The target is a YbaB/EbfC family DNA-binding protein from Stackebrandtia nassauensis: MTDLDETLRDVTINVSSGDRVVRGTLTQHDVRLVVGDFRGRSADELARAVTRVVRGLIIGYRKASRKLVNGGESDTDAPSLFARELEPYFAALERIDLEVTGPRGVAMAVWKDDEPTVHLRRNVPLSAARDLSEEITAAVSALLDAHAVRTAELFDEHYPQEYR

The starting design was a 77-residue minibinder: SKKELFERFARLMLLAIRNGSIDPFRGAELLRAAYRAYPVSPDERVEETEDALTVTFSEDGARVTVTIPRAALEALR

Folding the sequences together gives this model.
């Protein structure tokens, strides 16, 4: 019953920002973000770097899923005929809107238009990179958990047991 | 046919999501991946070893590395 989920558990996405200040890892929905030496960067610059890394994790996850289904092929001409039964569900997934604040109130993770964004408070009160990394990881982790819950709820709404 | 393969895959994924055999986020992404192409990054590289497929590319200035164990590829065949 759990063999497929266990087998896919080890699919791993790693992302590093261009300046290598921000790094992230995603497996299933277990995320870890690490912020290195951010001296000399504004909160907005850092938030943009974090956002790029988190978006990279999601894009990597999606590309991994495509390769798993399609045997390594990339194809810009996706067949549409099978999607008719799934189109309402896919549209609902794309409309998921979520906002989660980290436990210290410094980071806010937003899911909108099928992609994540991370915001940081302007006067970041966290001086240690470890503390900021923990705050951002908690916010993004909670966002992905909430997204998984919404995904499951929307699945049950669109495909109730008696409608197959 | 190709149509029949994708329909069978979609039915199997819906069942897996329903019975808890797969995480809902993963299941939904696999379903979408069956019907959506994602652009290939110009610098995308694919490396195969006996244990894994590794894909690297740049996205919006970030460097992405995807590692797919061969067991995962085999599980969906």
């Amino acid at each position: 019953m759990t063999d497929l989920d266990e087998t896919l558990r080890d699919v791993t996405i790693n992302v590093s920002s261009g300046d290598r200040v921000v790094r992230g890892t995603l497996t299933q929905h277990d995320v870890r973000l690490v912020v290195g030496d951010f001296r000399g960067r504004s909160a907005d610059e850092l938030a943009r770097a974090v956002t790029r890394v988190v978006r990279g994790l999601i894009i990597g996850y999606r590309k991994a899923s495509r390769k798993l289904v399609n045997g390594g092929e990339s194809d810009t001409d996706a067949p549409s005929l099978f999607a008719r039964e799934l189109e309402p569900y896919f549209a609902a997934l794309e409309r998921i809107d979520l906002e989660v604040t980290g436990p210290r109130g410094v980071a806010m993770a937003v899911w909108k238009d099928d992609e994540p964004t991370v915001h940081l408070r302007r006067n970041v009160p966290l001086s240690a990179a470890r503390d900021l990394s923990e705050e951002i990881t908690a916010a993004v982790s909670a966002l992905l958990d909430a997204h998984a819950v919404r995904t499951a709820e929307l699945f049950d709404e669109h495909y109730p047991q008696e409608y197959r | 046919s190709k149509k029949e393969l994708f329909e069978r895959f979609a039915r199997l994924m819906l069942l897996a999501i329903r019975n808890g055999s797969i995480d809902p986020f993963r299941g939904a992404e696999l379903l979408r991946a069956a019907y959506r192409a994602y652009p290939v990054s110009p610098d995308e590289r694919v490396e195969e070893t006996e244990d894994a497929l590794t894909v690297t590319f740049s996205e919006d200035g970030a460097r992405v590395t995807v590692t797919i164990p061969r067991a995962a590829l085999e599980a969906l065949r």

The site centred on the target helix bearing Tyr61, Arg62, Lys63, Arg66 and Lys67. The binder's second helix lay against it, its third strand paired with target residues Thr12 to Ser16, and its first helix reached target Phe155 and Tyr159. All structures and binding effects here were computed, and none was measured.

## Trial 1: Phe25Trp

Binder Phe25, in the second helix, rested against target Tyr61 and His147. In the Phe25Trp variant, predicted recognition of the target was better, and it became the running best. Tryptophan kept both contacts, reached target Ala148 and hydrogen-bonded to His147. Its larger ring and NH donor probably suited this partly polar pocket.

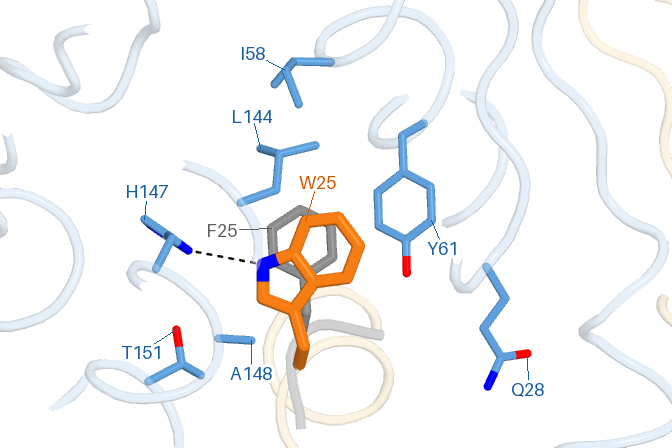
Phe25Trp, with the old side chain gray, the new one orange, and target residues including Tyr61, His147 and Ala148 blue. Only one of the repeated predictions is pictured each time, with dashes for its possible hydrogen bonds; the description keeps to bonds found in a majority of the models.

## Trial 2: Val64Ile

Binder Val64, on the pairing strand, touched target Val15 and Gly56. Val64Ile yielded a binder expected to grip about as firmly as the running best, and was not kept. The extra methyl group found no new partner.

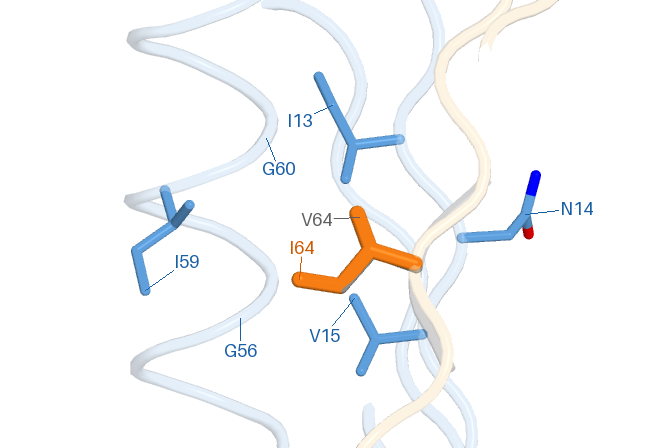
Val64Ile beside target Val15 and Gly56.

## Trial 3: Asp23Ser

Binder loop residue Asp23 hydrogen-bonded through its backbone to target Asp5. In simulations, the Asp23Ser variant bound about as favorably as the running best, so Asp23 stayed. The bond survived, presumably because it needed no carboxylate.

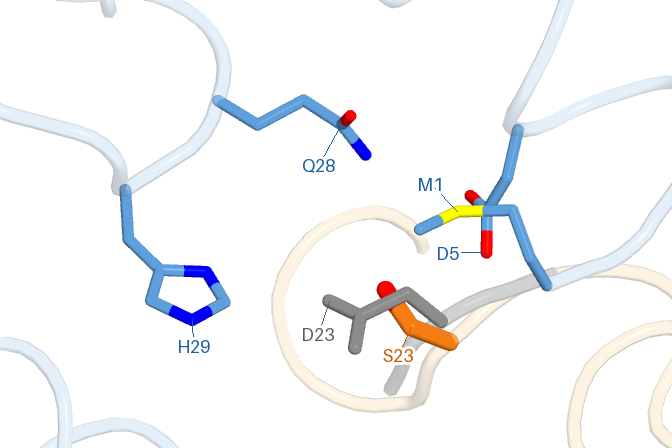
Asp23Ser near target Asp5, Gln28 and His29.

## Trial 4: Ala75Leu

Binder Ala75, in the third helix, grazed target Leu4 and Thr7. The Ala75Leu variant's predicted affinity was about that of the running best, and the edit was dropped. Leucine met both residues more fully, but this peripheral contact apparently added little.

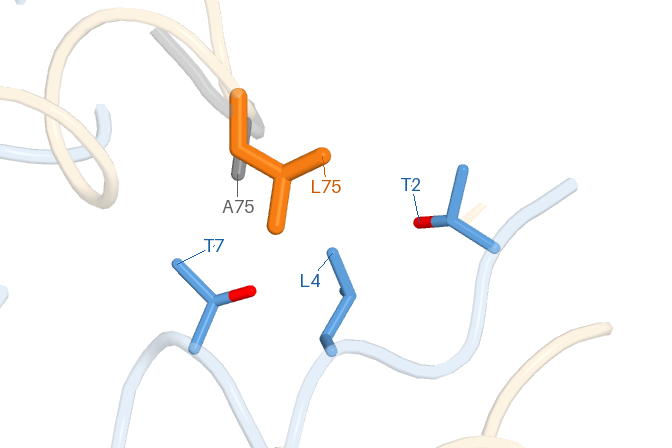
Ala75Leu beside target Leu4 and Thr7.

## Trial 5: Positions 26, 38, 64 and 75

Arg26His and Tyr38Asp accompanied Val64Ile and Ala75Leu. Binder Arg26, in the second helix, hydrogen-bonded to target Gln28, Tyr61 and the Leu8 backbone, while loop residue Tyr38 lay along target Arg62, Lys63 and Arg66. Predicted recognition was poorer than for the running best.

His26 traded those bonds for one to target Asp5, and Asp38 exchanged some packing for salt bridges to target Lys63 and Lys67. Since the other two edits were neutral alone, suspicion fell on this pair.

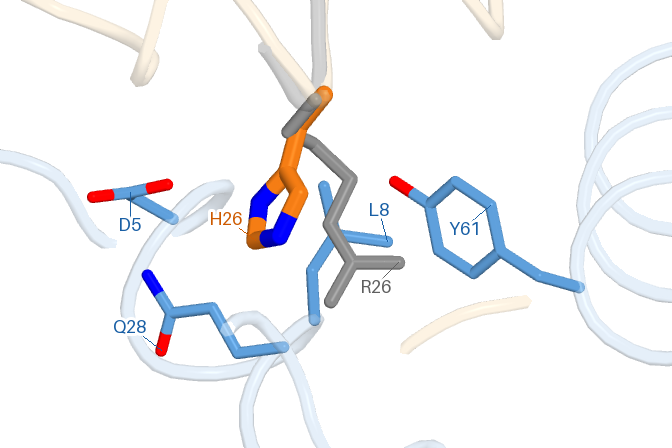
Arg26His among target Asp5, Leu8, Gln28 and Tyr61.

## Trial 6: Positions 14, 28, 29 and 38

The edits were Leu14Met, Ala28Gly, Glu29Leu and Tyr38Phe. Binder Leu14, in the first helix, contacted target Leu86, Phe155 and Tyr159. In the second, Ala28 met target Tyr89, and Glu29 met target Tyr61 and Arg62. The set yielded a binder predicted to grip less firmly than the running best.

The four positions lost target Phe155, Tyr89, Arg62 and Arg66, respectively. Thinner packing was a plausible cause, and glycine may also have loosened the helix.

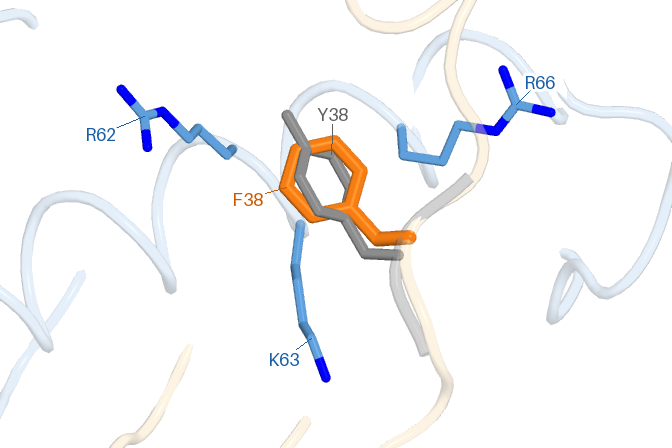
Tyr38Phe beside target Arg62, Lys63 and Arg66.

## Trial 7: Ala75Glu

This edit put a charge where binder Ala75 skimmed target Leu4 and Thr7. The modelled variant bound about as favorably as the running best and was set aside. Glutamate leaned on Thr7, again suggesting a tolerant position.

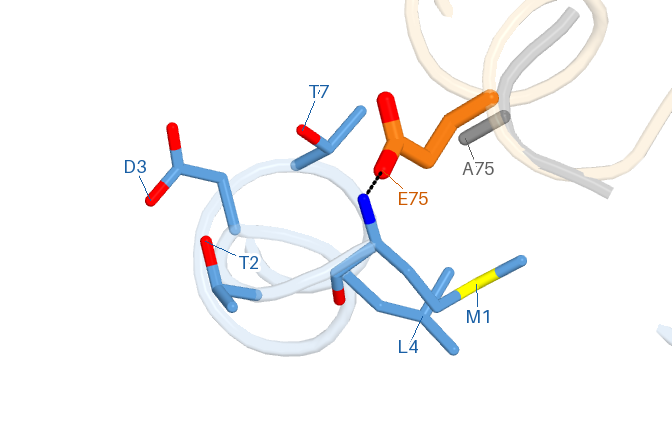
Ala75Glu near target Leu4 and Thr7.

## Trial 8: Ile22Val

Binder loop residue Ile22 brushed target Met1, Leu4, Asp5 and Leu8. With Ile22Val, computed affinity was essentially unchanged, and the running best stood. Valine settled against target Leu4, so the missing methyl group seemed dispensable.

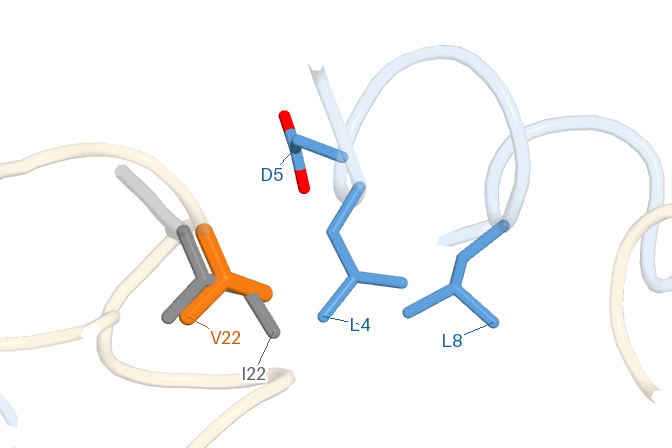
Ile22Val near target Leu4, Asp5 and Leu8.

## Trial 9: Positions 10, 14, 22 and 25

Ala10His, Leu14Glu and Ile22Met came with the reversal Trp25Phe. Binder Ala10, in the first helix, only just reached target Leu86, whereas Leu14 and Trp25 were well engaged. Modelled recognition fell below that of the running best.

Met22 packed more closely, but His10 and Glu14 held no lasting contact, and Phe25 lacked the bond to target His147. Undoing the tryptophan gain and placing a charge at a hydrophobic patch could both have contributed.

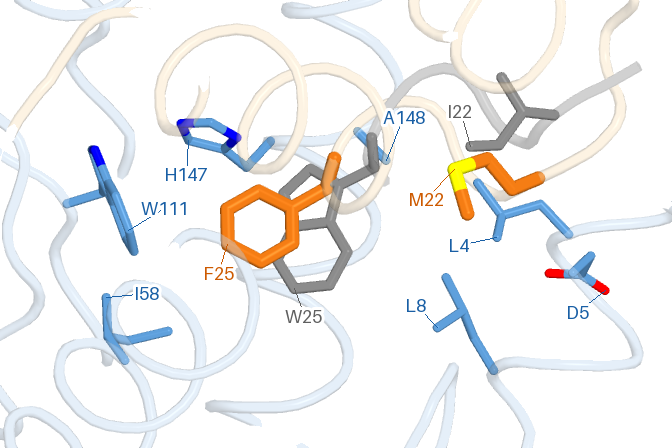
Trp25Phe and Ile22Met with target Leu4, Leu8, Ile58 and His147.

## Trial 10: Lys3Arg

Binder Lys3, in the first helix, lay against target Leu81. Lys3Arg gave a binder predicted to hold about as firmly as the running best, so lysine remained. Arginine made the same contact, as might be expected of another long, basic side chain.

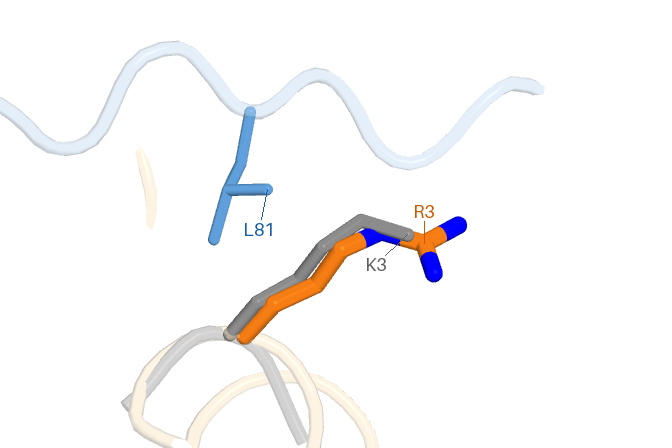
Lys3Arg beside target Leu81.

## Trial 11: Tyr38Trp

Binder Tyr38 spanned target Arg62, Lys63 and Arg66. In simulations, the Tyr38Trp variant bound about as well as the running best and was not adopted. Tryptophan retained only Arg62, so the contacts did not explain the tolerance.

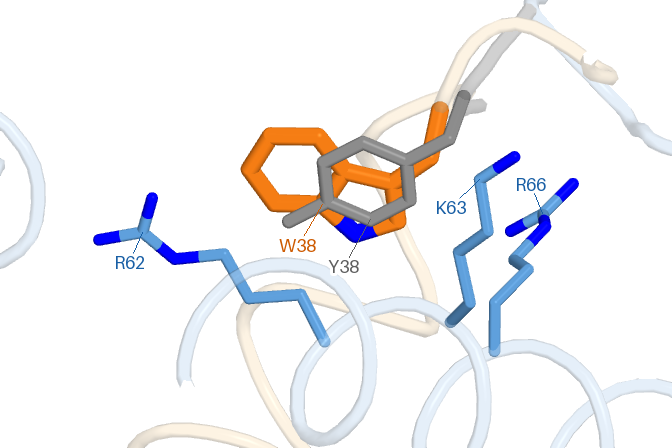
Tyr38Trp beside target Arg62, Lys63 and Arg66.

## Trial 12: Positions 18, 36, 40 and 71

This trial combined Arg18Glu, Arg36Gln, Val40Asn and Ala71Glu. Binder Arg18, in the first helix, contacted target Gln161. Loop residues Arg36 and Val40 grazed target Arg66 and Asp75, respectively, and third-helix Ala71 grazed target Thr7. Predicted affinity was lower than the running best's.

Glu18 shifted to target Phe155 and Arg164, while the others remained marginal. Binder Ala28 lost target Tyr89, but the contacts offered no clear cause.

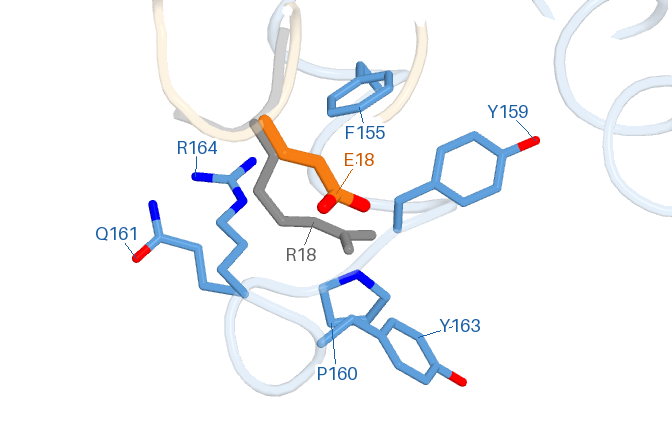
Arg18Glu near target Phe155, Gln161 and Arg164.

## Trial 13: Positions 14, 32, 33 and 35

Leu14Glu joined the second-helix edits Arg32Leu, Ala33Asn and Tyr35Phe. Binder Arg32 formed a salt bridge with target Asp114, Ala33 sat against target Ser65 and Arg66, and Tyr35 touched target Ala83, Leu86 and Phe90. Predicted recognition was far poorer than for the running best.

The salt bridge vanished, Glu14 disengaged, Asn33 bonded to target Ser65 but left Arg66, and Phe35 lost target Leu86. Several losses probably added up.

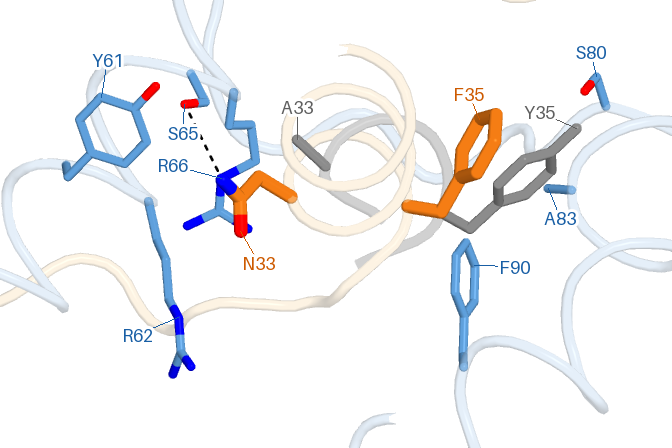
Tyr35Phe and Ala33Asn with target Ser65, Arg66, Ala83 and Phe90.

## Trial 14: Positions 10, 22, 25 and 26

Ala10His, Ile22Met, Trp25Phe and Arg26Gly were made together. Binder Trp25 and Arg26 both touched target Tyr61 and supplied hydrogen bonds. The resulting binder was expected to grip less firmly than the running best.

His10 and Met22 made only glancing contacts, Gly26 had no steady partner, and Phe25 could not hydrogen-bond to target His147 as tryptophan had. Weaker anchoring of the second helix was a likely reason.

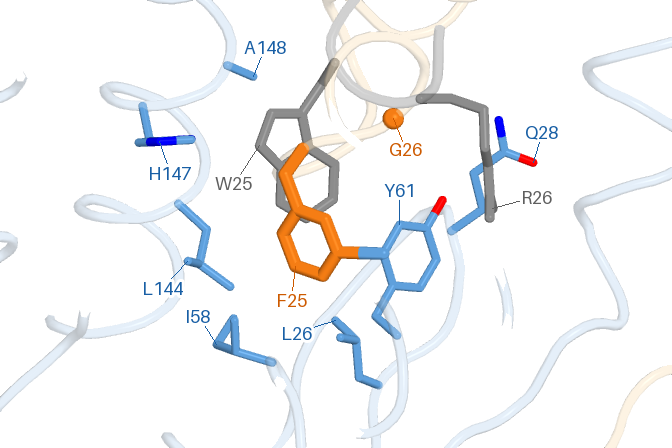
Trp25Phe and Arg26Gly with target Gln28, Tyr61 and His147.

## Trial 15: Positions 25, 55, 66 and 76

Trp25Phe was combined with Val55Glu, Val66Ile and Leu76Ala. On the binder's strands, Val55 touched target Lys67, and Val66 touched target Ile13, Gly60 and Ala64. Third-helix Leu76 met target Leu4 and Leu68. In simulations, this variant bound far less favorably than the running best.

Glu55 gained salt bridges to target Lys63 and Lys67, and Ile66 reached Lys63, but Ala76 lost target Leu4 and Phe25 lost target Ala148. Reduced hydrophobic packing may have outweighed the new charge pairs.

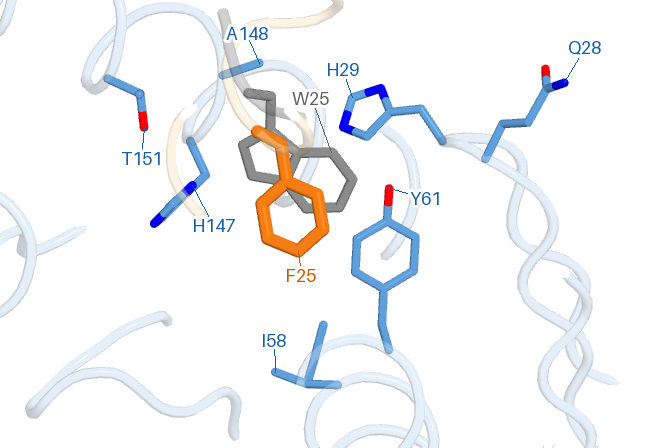
Trp25Phe among target Tyr61, His147 and Ala148.

## Trial 16: Positions 21, 28, 29 and 40

The edits were Ser21Glu, Ala28Ser, Glu29Phe and Val40Asp. Binder loop residues Ser21 and Val40 lightly touched target Asp5 and Asp75, respectively. Ala28 met target Tyr89, and Glu29 met target Tyr61 and Arg62. Predicted affinity was higher than the running best's, and all four edits were carried forward.

Asp40 formed a salt bridge with target Lys67 and hydrogen bonds to target Ser74, Thr76 and the Asp75 backbone. Phe29 laid a ring against target Tyr61 and Arg62, while Glu21 and Ser28 made only faint contact. The polar network and aromatic packing were plausible contributors, though neither was tested alone.

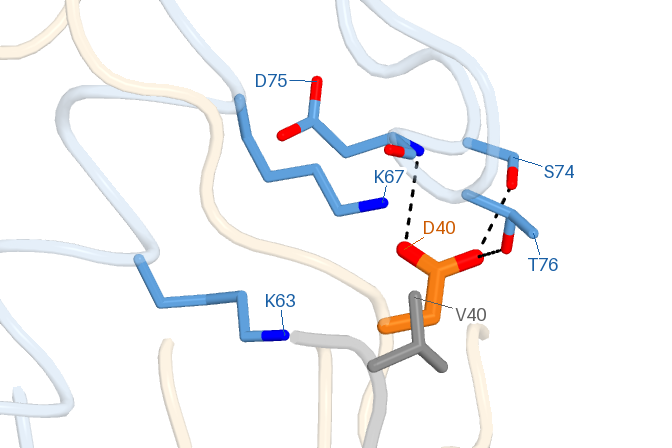
Val40Asp with target Lys67, Ser74, Asp75 and Thr76.

## Trial 17: Ile17Val

Binder Ile17, in the first helix, rested on target Phe155. In the Ile17Val variant, predicted recognition was intact, and the running best was retained. Valine still reached Phe155, which apparently sufficed.

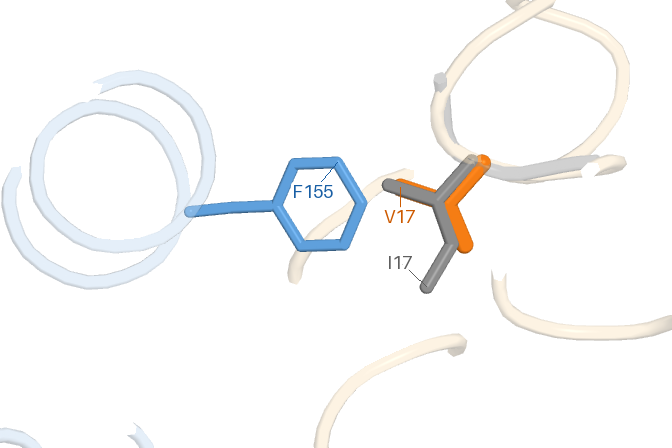
Ile17Val beside target Phe155.

## Trial 18: Positions 18, 29, 30 and 38

Arg18Ser, Phe29Leu, Leu30Ile and Tyr38Glu came together. Binder Arg18 touched target Gln161, while Phe29, Leu30 and Tyr38 lined the target's central helix between Ile59 and Leu68. The set yielded a binder predicted to grip far less firmly than the running best.

Leu29 lost target Arg62, and Ser18, Ile30 and Glu38 made only slight contacts. The loss of packing along that helix probably mattered, although no single edit could be blamed.

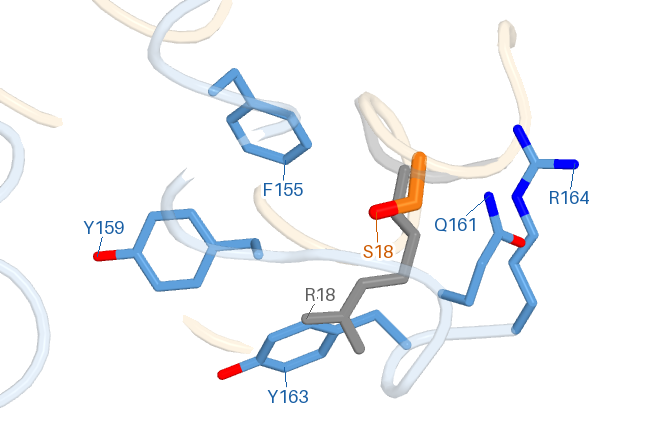
Arg18Ser near target Phe155, Gln161 and Arg164.

## What the predictions favor

The best design overall carried Ser21Glu, Phe25Trp, Ala28Ser, Glu29Phe and Val40Asp, and its predicted binding was far better than the starting design's: SKKELFERFARLMLLAIRNGEIDPWRGSFLLRAAYRAYPDSPDERVEETEDALTVTFSEDGARVTVTIPRAALEALR

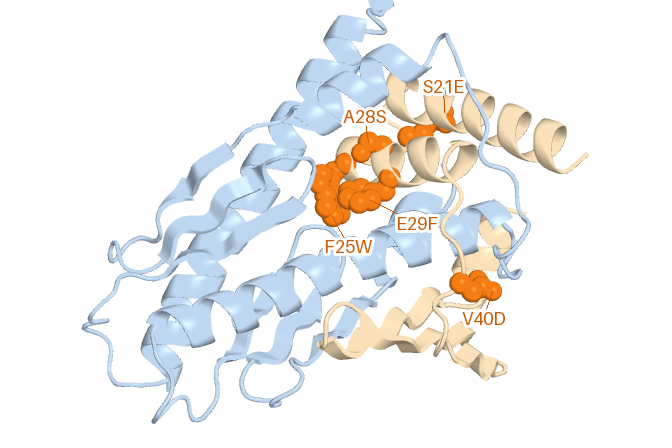
The final complex, with the target pale blue, the binder pale orange and the changed side chains as orange spheres.

The predictions favor a binder that pairs its third strand with the target and packs its second helix closely. The clearest preference is for tryptophan at binder position 25, against target Tyr61, His147 and Ala148. Evidence from combined edits also supports phenylalanine at 29, aspartate at 40 near target Lys67, arginines at 26 and 32, a small residue at 33, tyrosine at 35 and leucines at 14, 30 and 76. At 38, tyrosine or tryptophan serves.

Binder positions 3, 17, 22, 23, 64 and 75 tolerated the single edits tried, without gain. The predictions argue against a charge at 14, glycine in the second helix, and trading packed side chains at 38 or 55 for acids merely because the nearby target surface is basic, though each of these warnings rests on edits made in combination.